# A minibinder against a DUF503 domain-containing protein

The starting design was a 94-residue minibinder that laid its helices 1 and 4 against a mostly helical face of the target, a DUF503 domain-containing protein from a Syntrophomonadaceae bacterium. All structures and binding effects described here were computed, not measured.

Target sequence: MFVAYGKAEIYLPYSQSLKDKRMLVKGVIDRLRKRFSISVAEIDCHELRQRSIIGFSLVSHQNRDLENFLHVIEETLYFYSDQMEITSFHYEINDVFTP

Starting binder sequence: SEEELREKQKEALFNFMVDLIRDFKKARKEKGGELTRKEAISFLREKVLSFFKENGFDEKYSEEFEEVLKESADKDSEDIFFDVLSKLFGIAAQ

Backbone model:
């Protein structure tokens, strides 16, 4: 079994309050969770009005499938590039429970 | 073999999803930031049905795609697009 986990660091240049940031970040997280059926949440920078770190995880029987899914997820975040800047996208894939 | 064909179809679908996201974003920008429902549906039909046909996908997937469009028809263009993308993502996960 292969497990992918990672994070995206986000800068929100137009956010003027924590309420603005939370609304936008929640919208992105809700769309990712609903549409890709992945575990996803804000995992850091909760009190910063212009930064967020979104964490995610997913599993597959094939490493290549995870690489491809992660590429689709990354591209989906870039779809919102007019509203936020994706400053980093990092992940690891581990083979687990394999003797 | 059938397994090799399935793997090629899956790989093509992942690449198609990436391209579709980029192309839809570009089409939106060329129209001043938004597409109408009609424009989004037309864009998606052209791209998705051609992709399924060119890559030998079972007719059931074209039927499922059209159902997604019907169920999403009263939504804005971005929601229609992401409902379709979610369907394609689900197919790739099978």
């Amino acid at each position: 079994m292969f497990v992918a986990y990672g994070k995206a660091e986000i800068y929100l240049p137009y956010s003027q309050s924590l309420k603005d940031k939370r609304m936008l970040v929640k919208g992105v997280i809700d769309r990712l969770r609903k549409r890709f059926s992945i575990s996803v949440a804000e995992i850091d920078c909760h009190e910063l009005r212009q930064r967020s770190i979104i964490g995610f995880s997913l599993v597959s029987h094939q490493n290549r499938d995870l690489e491809n899914f992660l590429h689709v997820i990354e591209e989906t975040l870039y779809f919102y590039s007019d509203q936020m800047e994706i400053t980093s996208f990092h992940y690891e894939i581990n083979d687990v429970f394999t003797p | 073999s059938e397994e090799e064909l399935r793997e090629k179809q899956k790989e093509a679908l992942f690449n198609f999803m990436v391209d579709l996201i980029r192309d839809f974003k570009k089409a939106r920008k060329e129209k001043g930031g938004e597409l109408t429902r009609k424009e989004a549906i037309s864009f998606l039909r052209e791209k998705v049905l051609s992709f399924f046909k060119e890559n030998g996908f079972d007719e059931k997937y074209s039927e499922e795609f059209e159902e997604v469009l019907k169920e999403s028809a009263d939504k804005d263009s971005e929601d229609i697009f992401f409902d379709v993308l979610s369907k394609l993502f689900g197919i790739a996960a099978q």

Along helix 1, binder residues F14, M17, V18, I21 and F24 covered a target strip running from N68 and F69 past V72 to F79. Binder K10, E11 and R22 formed salt bridges with target D65, R64 and E75, respectively. From helix 4, binder F82 lay against target R35, T76, F79 and Y80, while binder L85 and F89 met target F36. The binder's acidic E78, D79 and D83 faced target R31 and R35.

Each round altered the best design so far, the incumbent, and was judged against it.

## Helix 1 along the target's N68 to E75

Round 1 examined K10S with V18T, and the result was a predicted loss in binding relative to the starting design. Binder K10 had paired with target D65, which the short, uncharged serine hardly reached. Threonine kept valine's contacts with target H71, V72 and E75 but put a hydroxyl where a methyl had been. Either the lost charge pair or the added polarity could have been responsible.

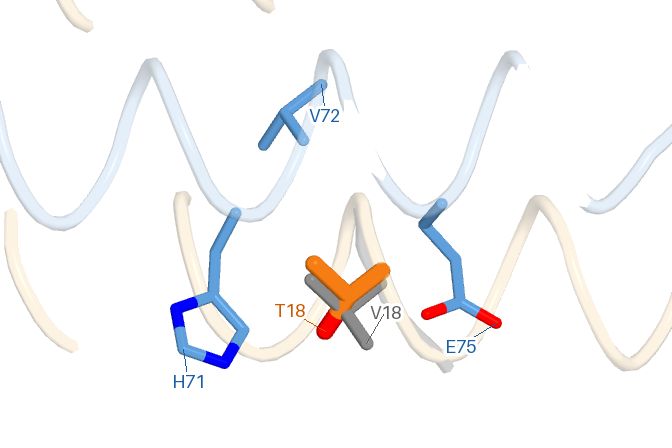
V18T beside target H71, V72 and E75, with the old side chain in gray, the new one in orange and target residues in blue. Each close-up shows one of several predicted models, with close polar atoms joined by dashes; the text follows the consensus of the predictions, so the two can differ.

Think of round 2, F14A with G90K, as a predicted upgrade to binding. Binder F14 had rested on target N68 and F69, whereas alanine touched only N68, and binder E11 lost its links to target R64 and N68. Position 90, on helix 4, made no lasting target contact as glycine or lysine. These contacts did not explain the gain, and neither change could be credited alone. Both were carried forward.

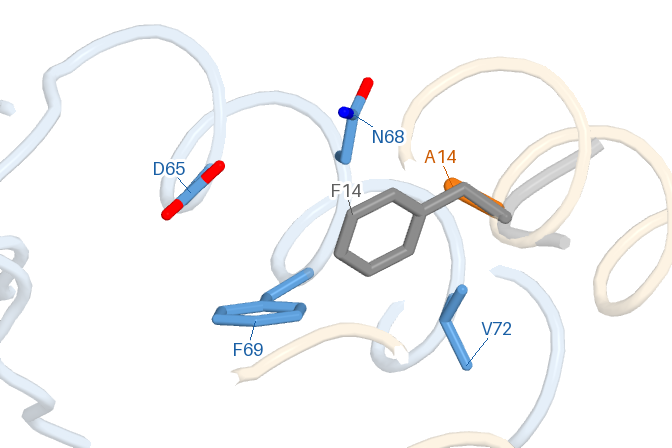
F14A with target D65, N68, F69 and V72.

## Around the target's F79

Following K10E and F82Y in round 3, the target was predicted to be bound far worse than by the incumbent. The variant could not be placed reliably, so only the old contacts offered clues. Glutamate put a negative charge where lysine had paired with target D65. Tyrosine added a hydroxyl to a ring that had sat among target R31, R35, T76 and F79. Repulsion and crowding were both plausible.

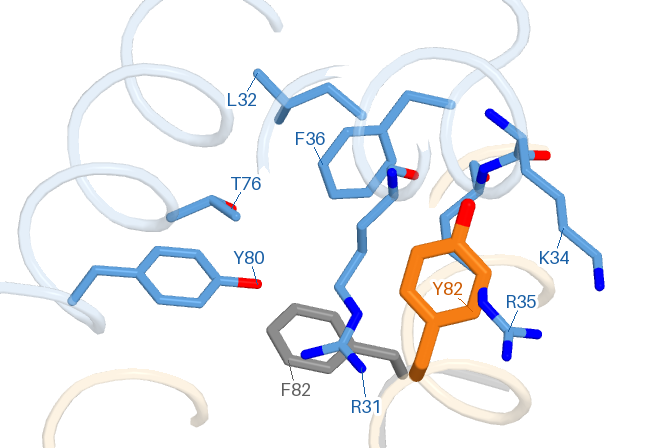
F82Y laid onto the earlier design's pose, near target R31, R35, F36, T76 and Y80.

In round 4, the modelled affinity of the M17I and F82W variant was much lower than the incumbent's. Isoleucine kept methionine's contact with target V72. Tryptophan kept the neighbours of binder F82, adding target Y80 and a backbone hydrogen bond to target R35, but binder E78 no longer leaned on target R31 and F79. The larger ring may have displaced its neighbour, although the branched isoleucine could also have been costly.

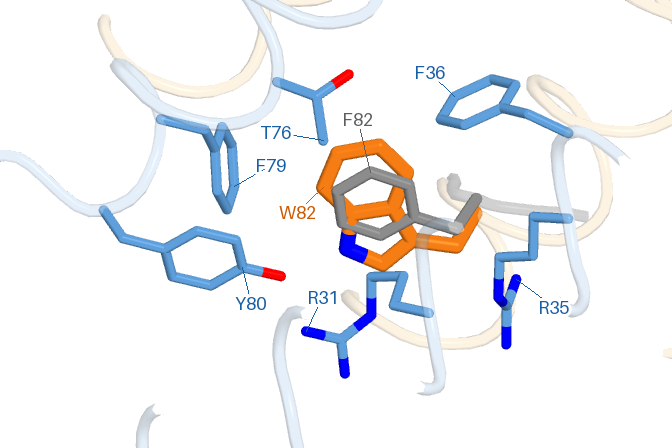
F82W among target R31, R35, F36, T76, F79 and Y80.

When the binder underwent K25F in round 5, its complex was expected to form far less readily. On helix 1, K25 had lain across target F79 while hydrogen bonding to target S81 and the backbone of Y78. No dependable pose emerged for the variant. A phenyl ring cannot donate those hydrogen bonds, and its bulk probably suited this target loop poorly.

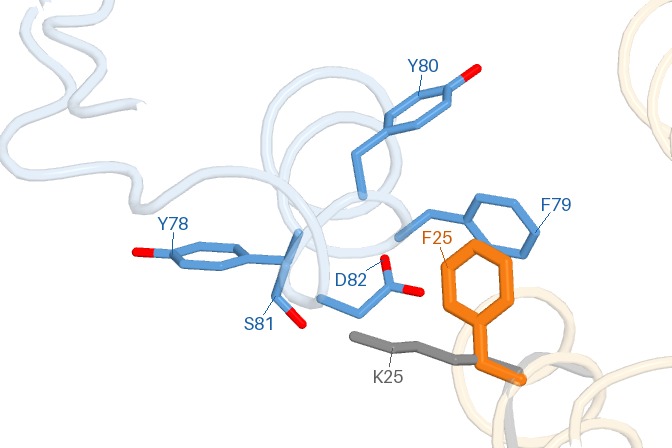
K25F laid onto the earlier design's pose, beside target Y78, F79, Y80, S81 and D82.

Round 6 tested F82L alone, and the result was a computed loss in binding. Where phenylalanine had touched target R31, R35, T76 and F79, leucine reached only R35. Binder R28 gained a hydrogen bond to the backbone of target F79, and binder F81 met that same residue, apparently without making up the difference. Hydrophobicity alone seemed insufficient at position 82.

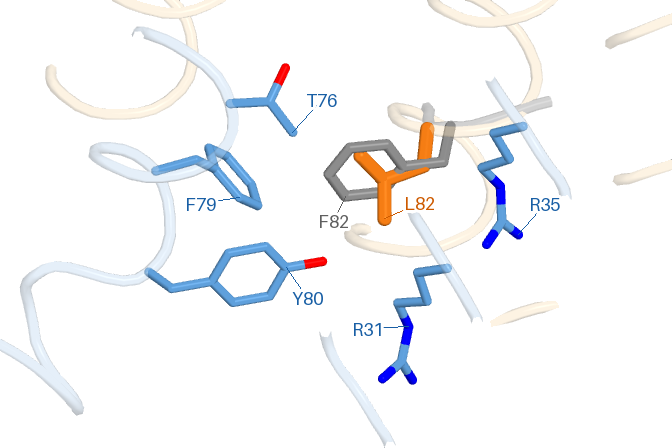
F82L with target R31, R35, T76, F79 and Y80.

## The end of helix 4 and the target's F69

Round 7's A92F amounted to a large downgrade in predicted binding. Alanine had only grazed target F69, and phenylalanine settled against both N68 and F69. However, binder F89 lost contact with target V72, and binder A93 with target F69. The rigid ring may have won its place at the expense of its neighbours' fit.

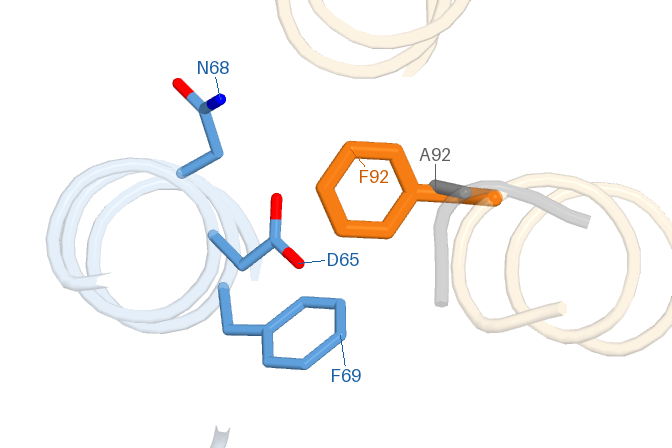
A92F beside target D65, N68 and F69.

After F89Y in round 8, the target was predicted to be bound about as well as by the incumbent. Tyrosine retained the contacts with target F36 and F69 but not V72, and binder E11 regained its salt bridge with target R64. The hydroxyl seemed tolerated without being useful, and the incumbent kept F89.

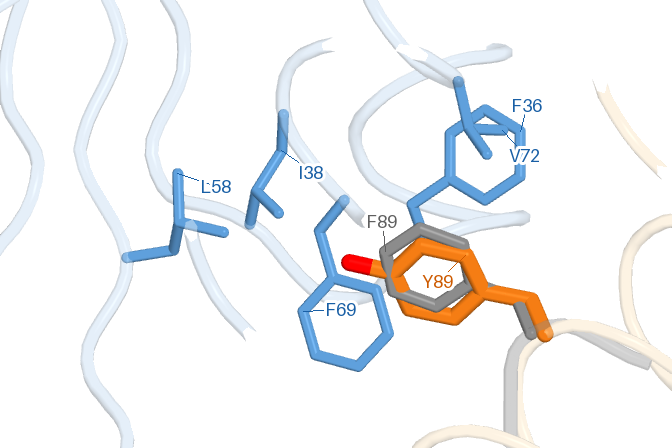
F89Y among target F36, I38, L58, F69 and V72.

## Helix 1 along the target's H71 to S81

In round 9, the V18A variant's computed affinity was far below the incumbent's. Valine had touched target H71, V72 and E75, and alanine fell short of V72. Removing valine's methyl groups probably left a gap over this hydrophobic spot. Threonine had preserved the shape in round 1, but its accompanying change obscured whether shape alone was enough.

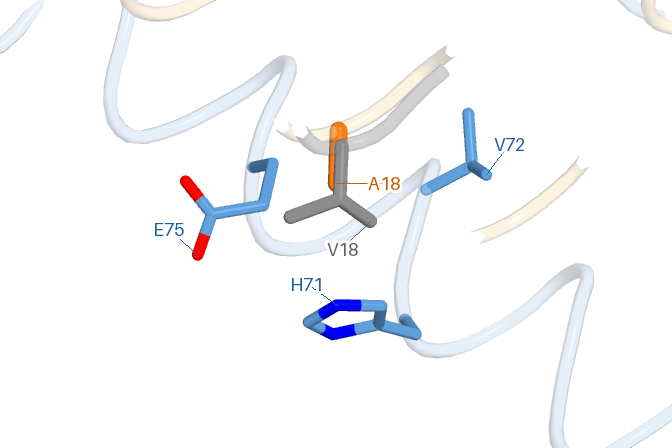
V18A facing target H71, V72 and E75.

With I21R in round 10, the complex was expected to form much less readily. Binder I21 had nestled against target E75 and F79, and the variant had no trustworthy placement. Arginine might look like a partner for E75, but a long, charged side chain is costly to bury, and this position probably needed a compact nonpolar one.

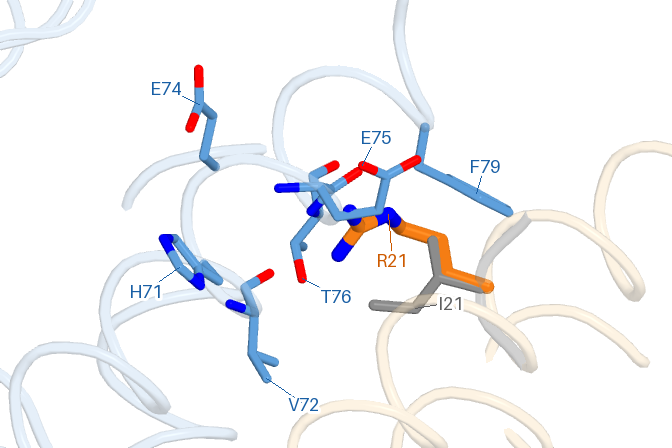
I21R laid onto the earlier design's pose, near target V72, E75, T76 and F79.

Round 11 examined K25S, and the result was a predicted loss in binding. Serine still touched target F79, but the hydrogen bonds to target S81 and the Y78 backbone disappeared. Together with K25F, this suggested that the position needed both reach and a hydrogen bond donor. Serine lacked the first and phenylalanine the second.

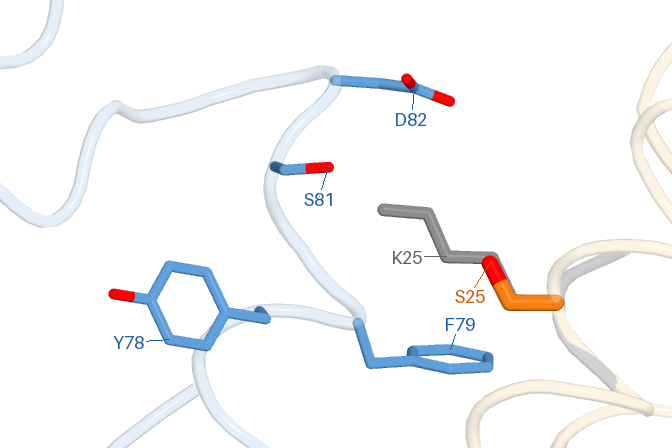
K25S beside target Y78, F79, S81 and D82.

## The surface from the target's R35 to F79

Think of round 12's S86D as a severe downgrade to modelled binding. On helix 4, S86 had rested against target R35 and hydrogen bonded to its backbone. Aspartate kept the contact, lost the bond and formed no salt bridge. Binder F82 also left target T76, and binder L85 left target F36. A larger, charged group here may have held the helix away from the surface.

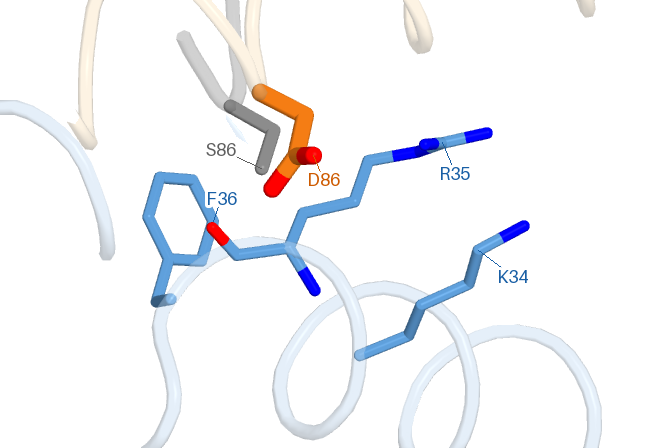
S86D next to target K34, R35 and F36.

Following I21V in round 13, the target was predicted to be bound far more weakly than by the incumbent. Valine touched target E75 and F79 just as isoleucine had, so the contacts did not explain the drop. One possibility was that a side chain shorter by one carbon met the same neighbours while filling the space less well.

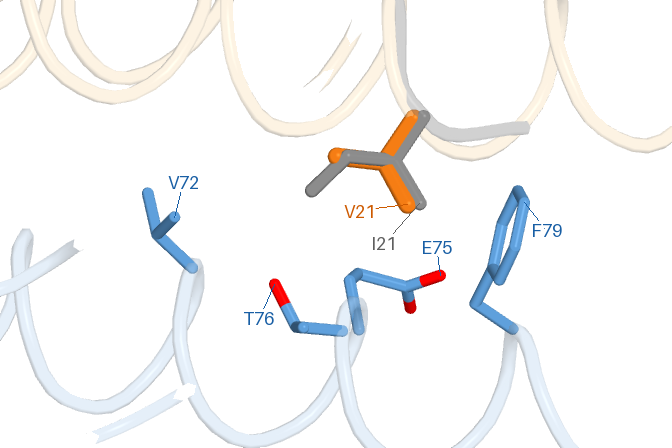
I21V with target V72, E75, T76 and F79.

In round 14, the F82A variant's affinity appeared far lower than the incumbent's in the prediction, and no reliable arrangement of the complex was found. Alanine removed the ring that had spanned target R31, R35, T76 and F79. Alongside the milder loss with leucine, this pointed to binder F82 as an anchor.

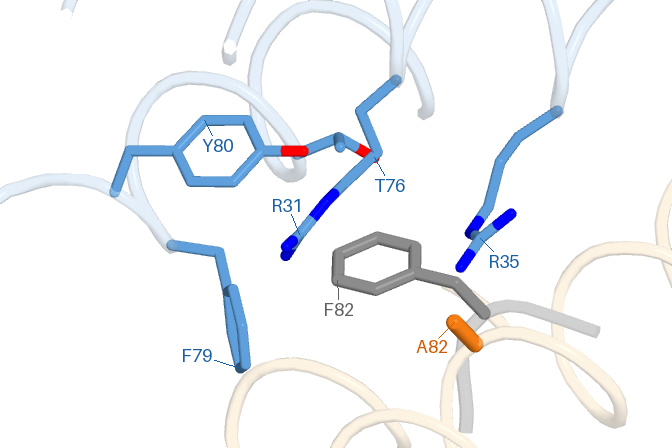
F82A with target R31, R35, T76, F79 and Y80.

When the binder underwent S86G in round 15, its complex was expected to form far more readily. Glycine gave up serine's hydrogen bond to the backbone of target R35 and scarcely brushed that residue, while binder R28 lost contact with target F79. Those losses could not themselves account for the gain. Read beside S86D, the result suggested that space was tight here and that removing the side chain let helix 4 sit more comfortably. G86 joined A14 and K90 in the incumbent.

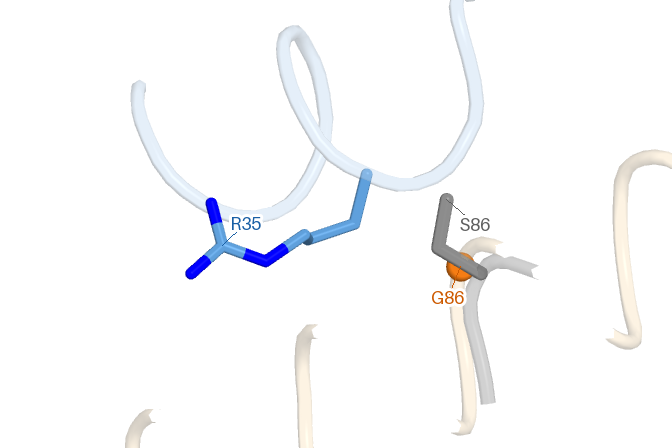
S86G beside target R35.

Round 16 tested M17V with F82L, and the result was a large predicted loss in binding. In the incumbent, M17 covered target V72, while F82 held its usual neighbours and made a backbone hydrogen bond to target R35. The variant's pose was too uncertain to read. F82L had already been unfavorable alone, and the shorter valine may have added to the cost, but its share was not isolated.

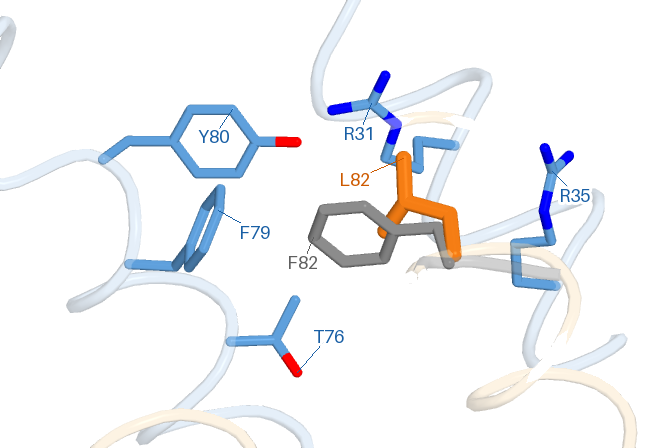
F82L laid onto the earlier design's pose, among target R31, R35, T76, F79 and Y80.

## Helix 4 opposite the target's F69 and F79

Round 17's A92L counted as an upgrade to predicted binding and was carried forward. Leucine reached target N68 and F69, where alanine had only skimmed F69. Further along the helix, binder F81 gained contact with target F79, and binder F82 with target Y80. Unlike phenylalanine in round 7, leucine left the contacts of binder F89 and A93 intact, perhaps because it was smaller and more adaptable. The comparison was imperfect, since only leucine was tried with G86 present.

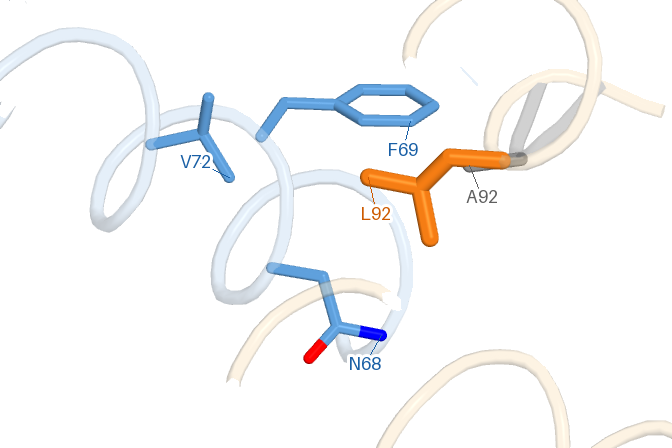
A92L beside target N68, F69 and V72.

After E78F in round 18, the target was predicted to be bound worse than by the incumbent. Binder E78 had lain against target R31 and F79 and formed a salt bridge with R31. Phenylalanine kept those neighbours and added target Y80, but it could not pair with the arginine's charge. The salt bridge was apparently worth more than the extra aromatic contact.

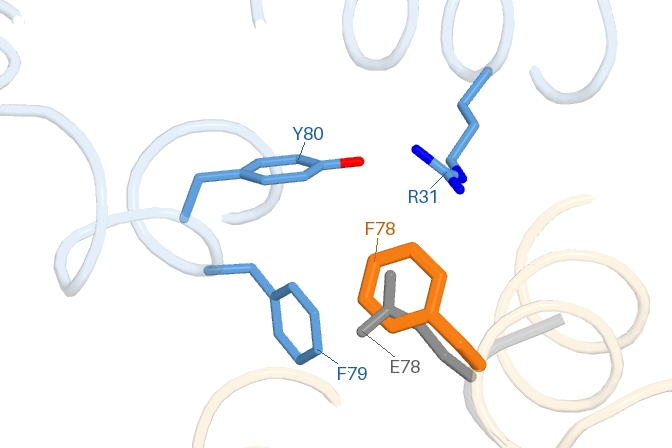
E78F with target R31, F79 and Y80.

In round 19, the F81W variant's modelled affinity was much lower than the incumbent's. Either ring touched target F79, but with tryptophan present, binder E78 lost its contact with F79 and binder D79 lost its salt bridge with target R31. The added bulk probably disturbed these acidic neighbours while finding no new partner of its own.

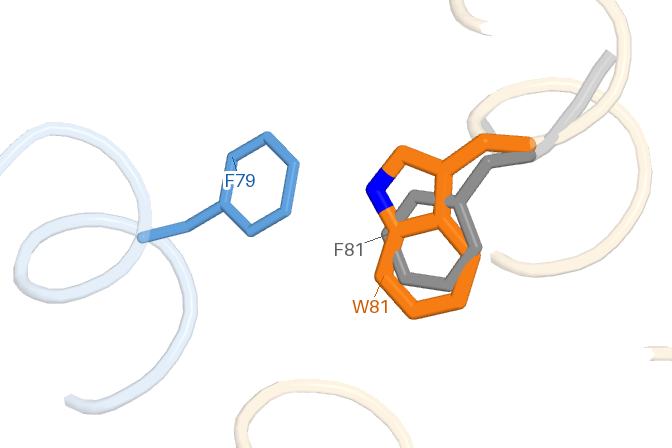
F81W beside target F79.

## The interface as a whole

The best design overall came from round 17 and carried F14A, S86G, G90K and A92L. It was predicted to bind far better than the starting design, and its interface was modelled with confidence.

Final binder sequence: SEEELREKQKEALANFMVDLIRDFKKARKEKGGELTRKEAISFLREKVLSFFKENGFDEKYSEEFEEVLKESADKDSEDIFFDVLGKLFKILAQ

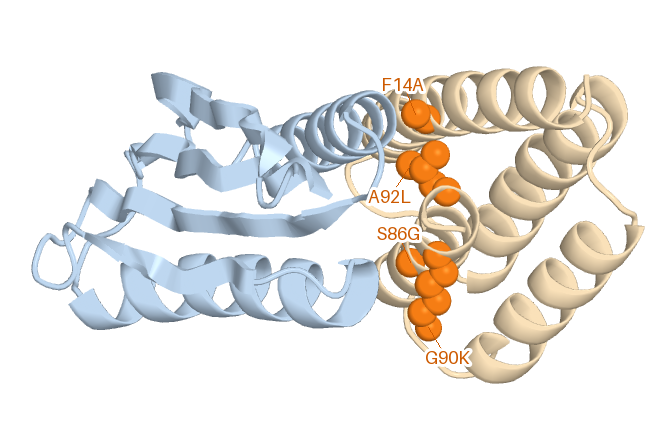
The whole final complex, with the target in pale blue, the binder in pale orange and side chains that differ from the start as orange spheres.

The predictions favored a closely fitted hydrophobic centre. On helix 1, that meant V18 over target V72 and I21 against target E75, T76 and F79, and shortening either was very costly. On helix 4, it meant phenylalanine at 82, spanning the target from R31 and R35 to F79. Leucine and alanine fell short there, while tyrosine and tryptophan appeared only in unfavorable pairs. Binder position 89 accepted phenylalanine or tyrosine against target F36 and F69.

Around that centre, the predictions favored a long hydrogen bond donor at binder position 25 for target Y78 and S81, and an acid at binder position 78 for target R31. They preferred glycine at 86, opposite target R35, and a medium-sized aliphatic residue at 92, over target N68 and F69. Binder A14 and K90 were supported only as a pair.

The choices to avoid, by the same predictions, were arginine at 21, aspartate at 86, phenylalanine at 25, 78 or 92, and tryptophan at 81. Extra bulk was favored only where it added contact while leaving the surrounding packing and charge pairs in place.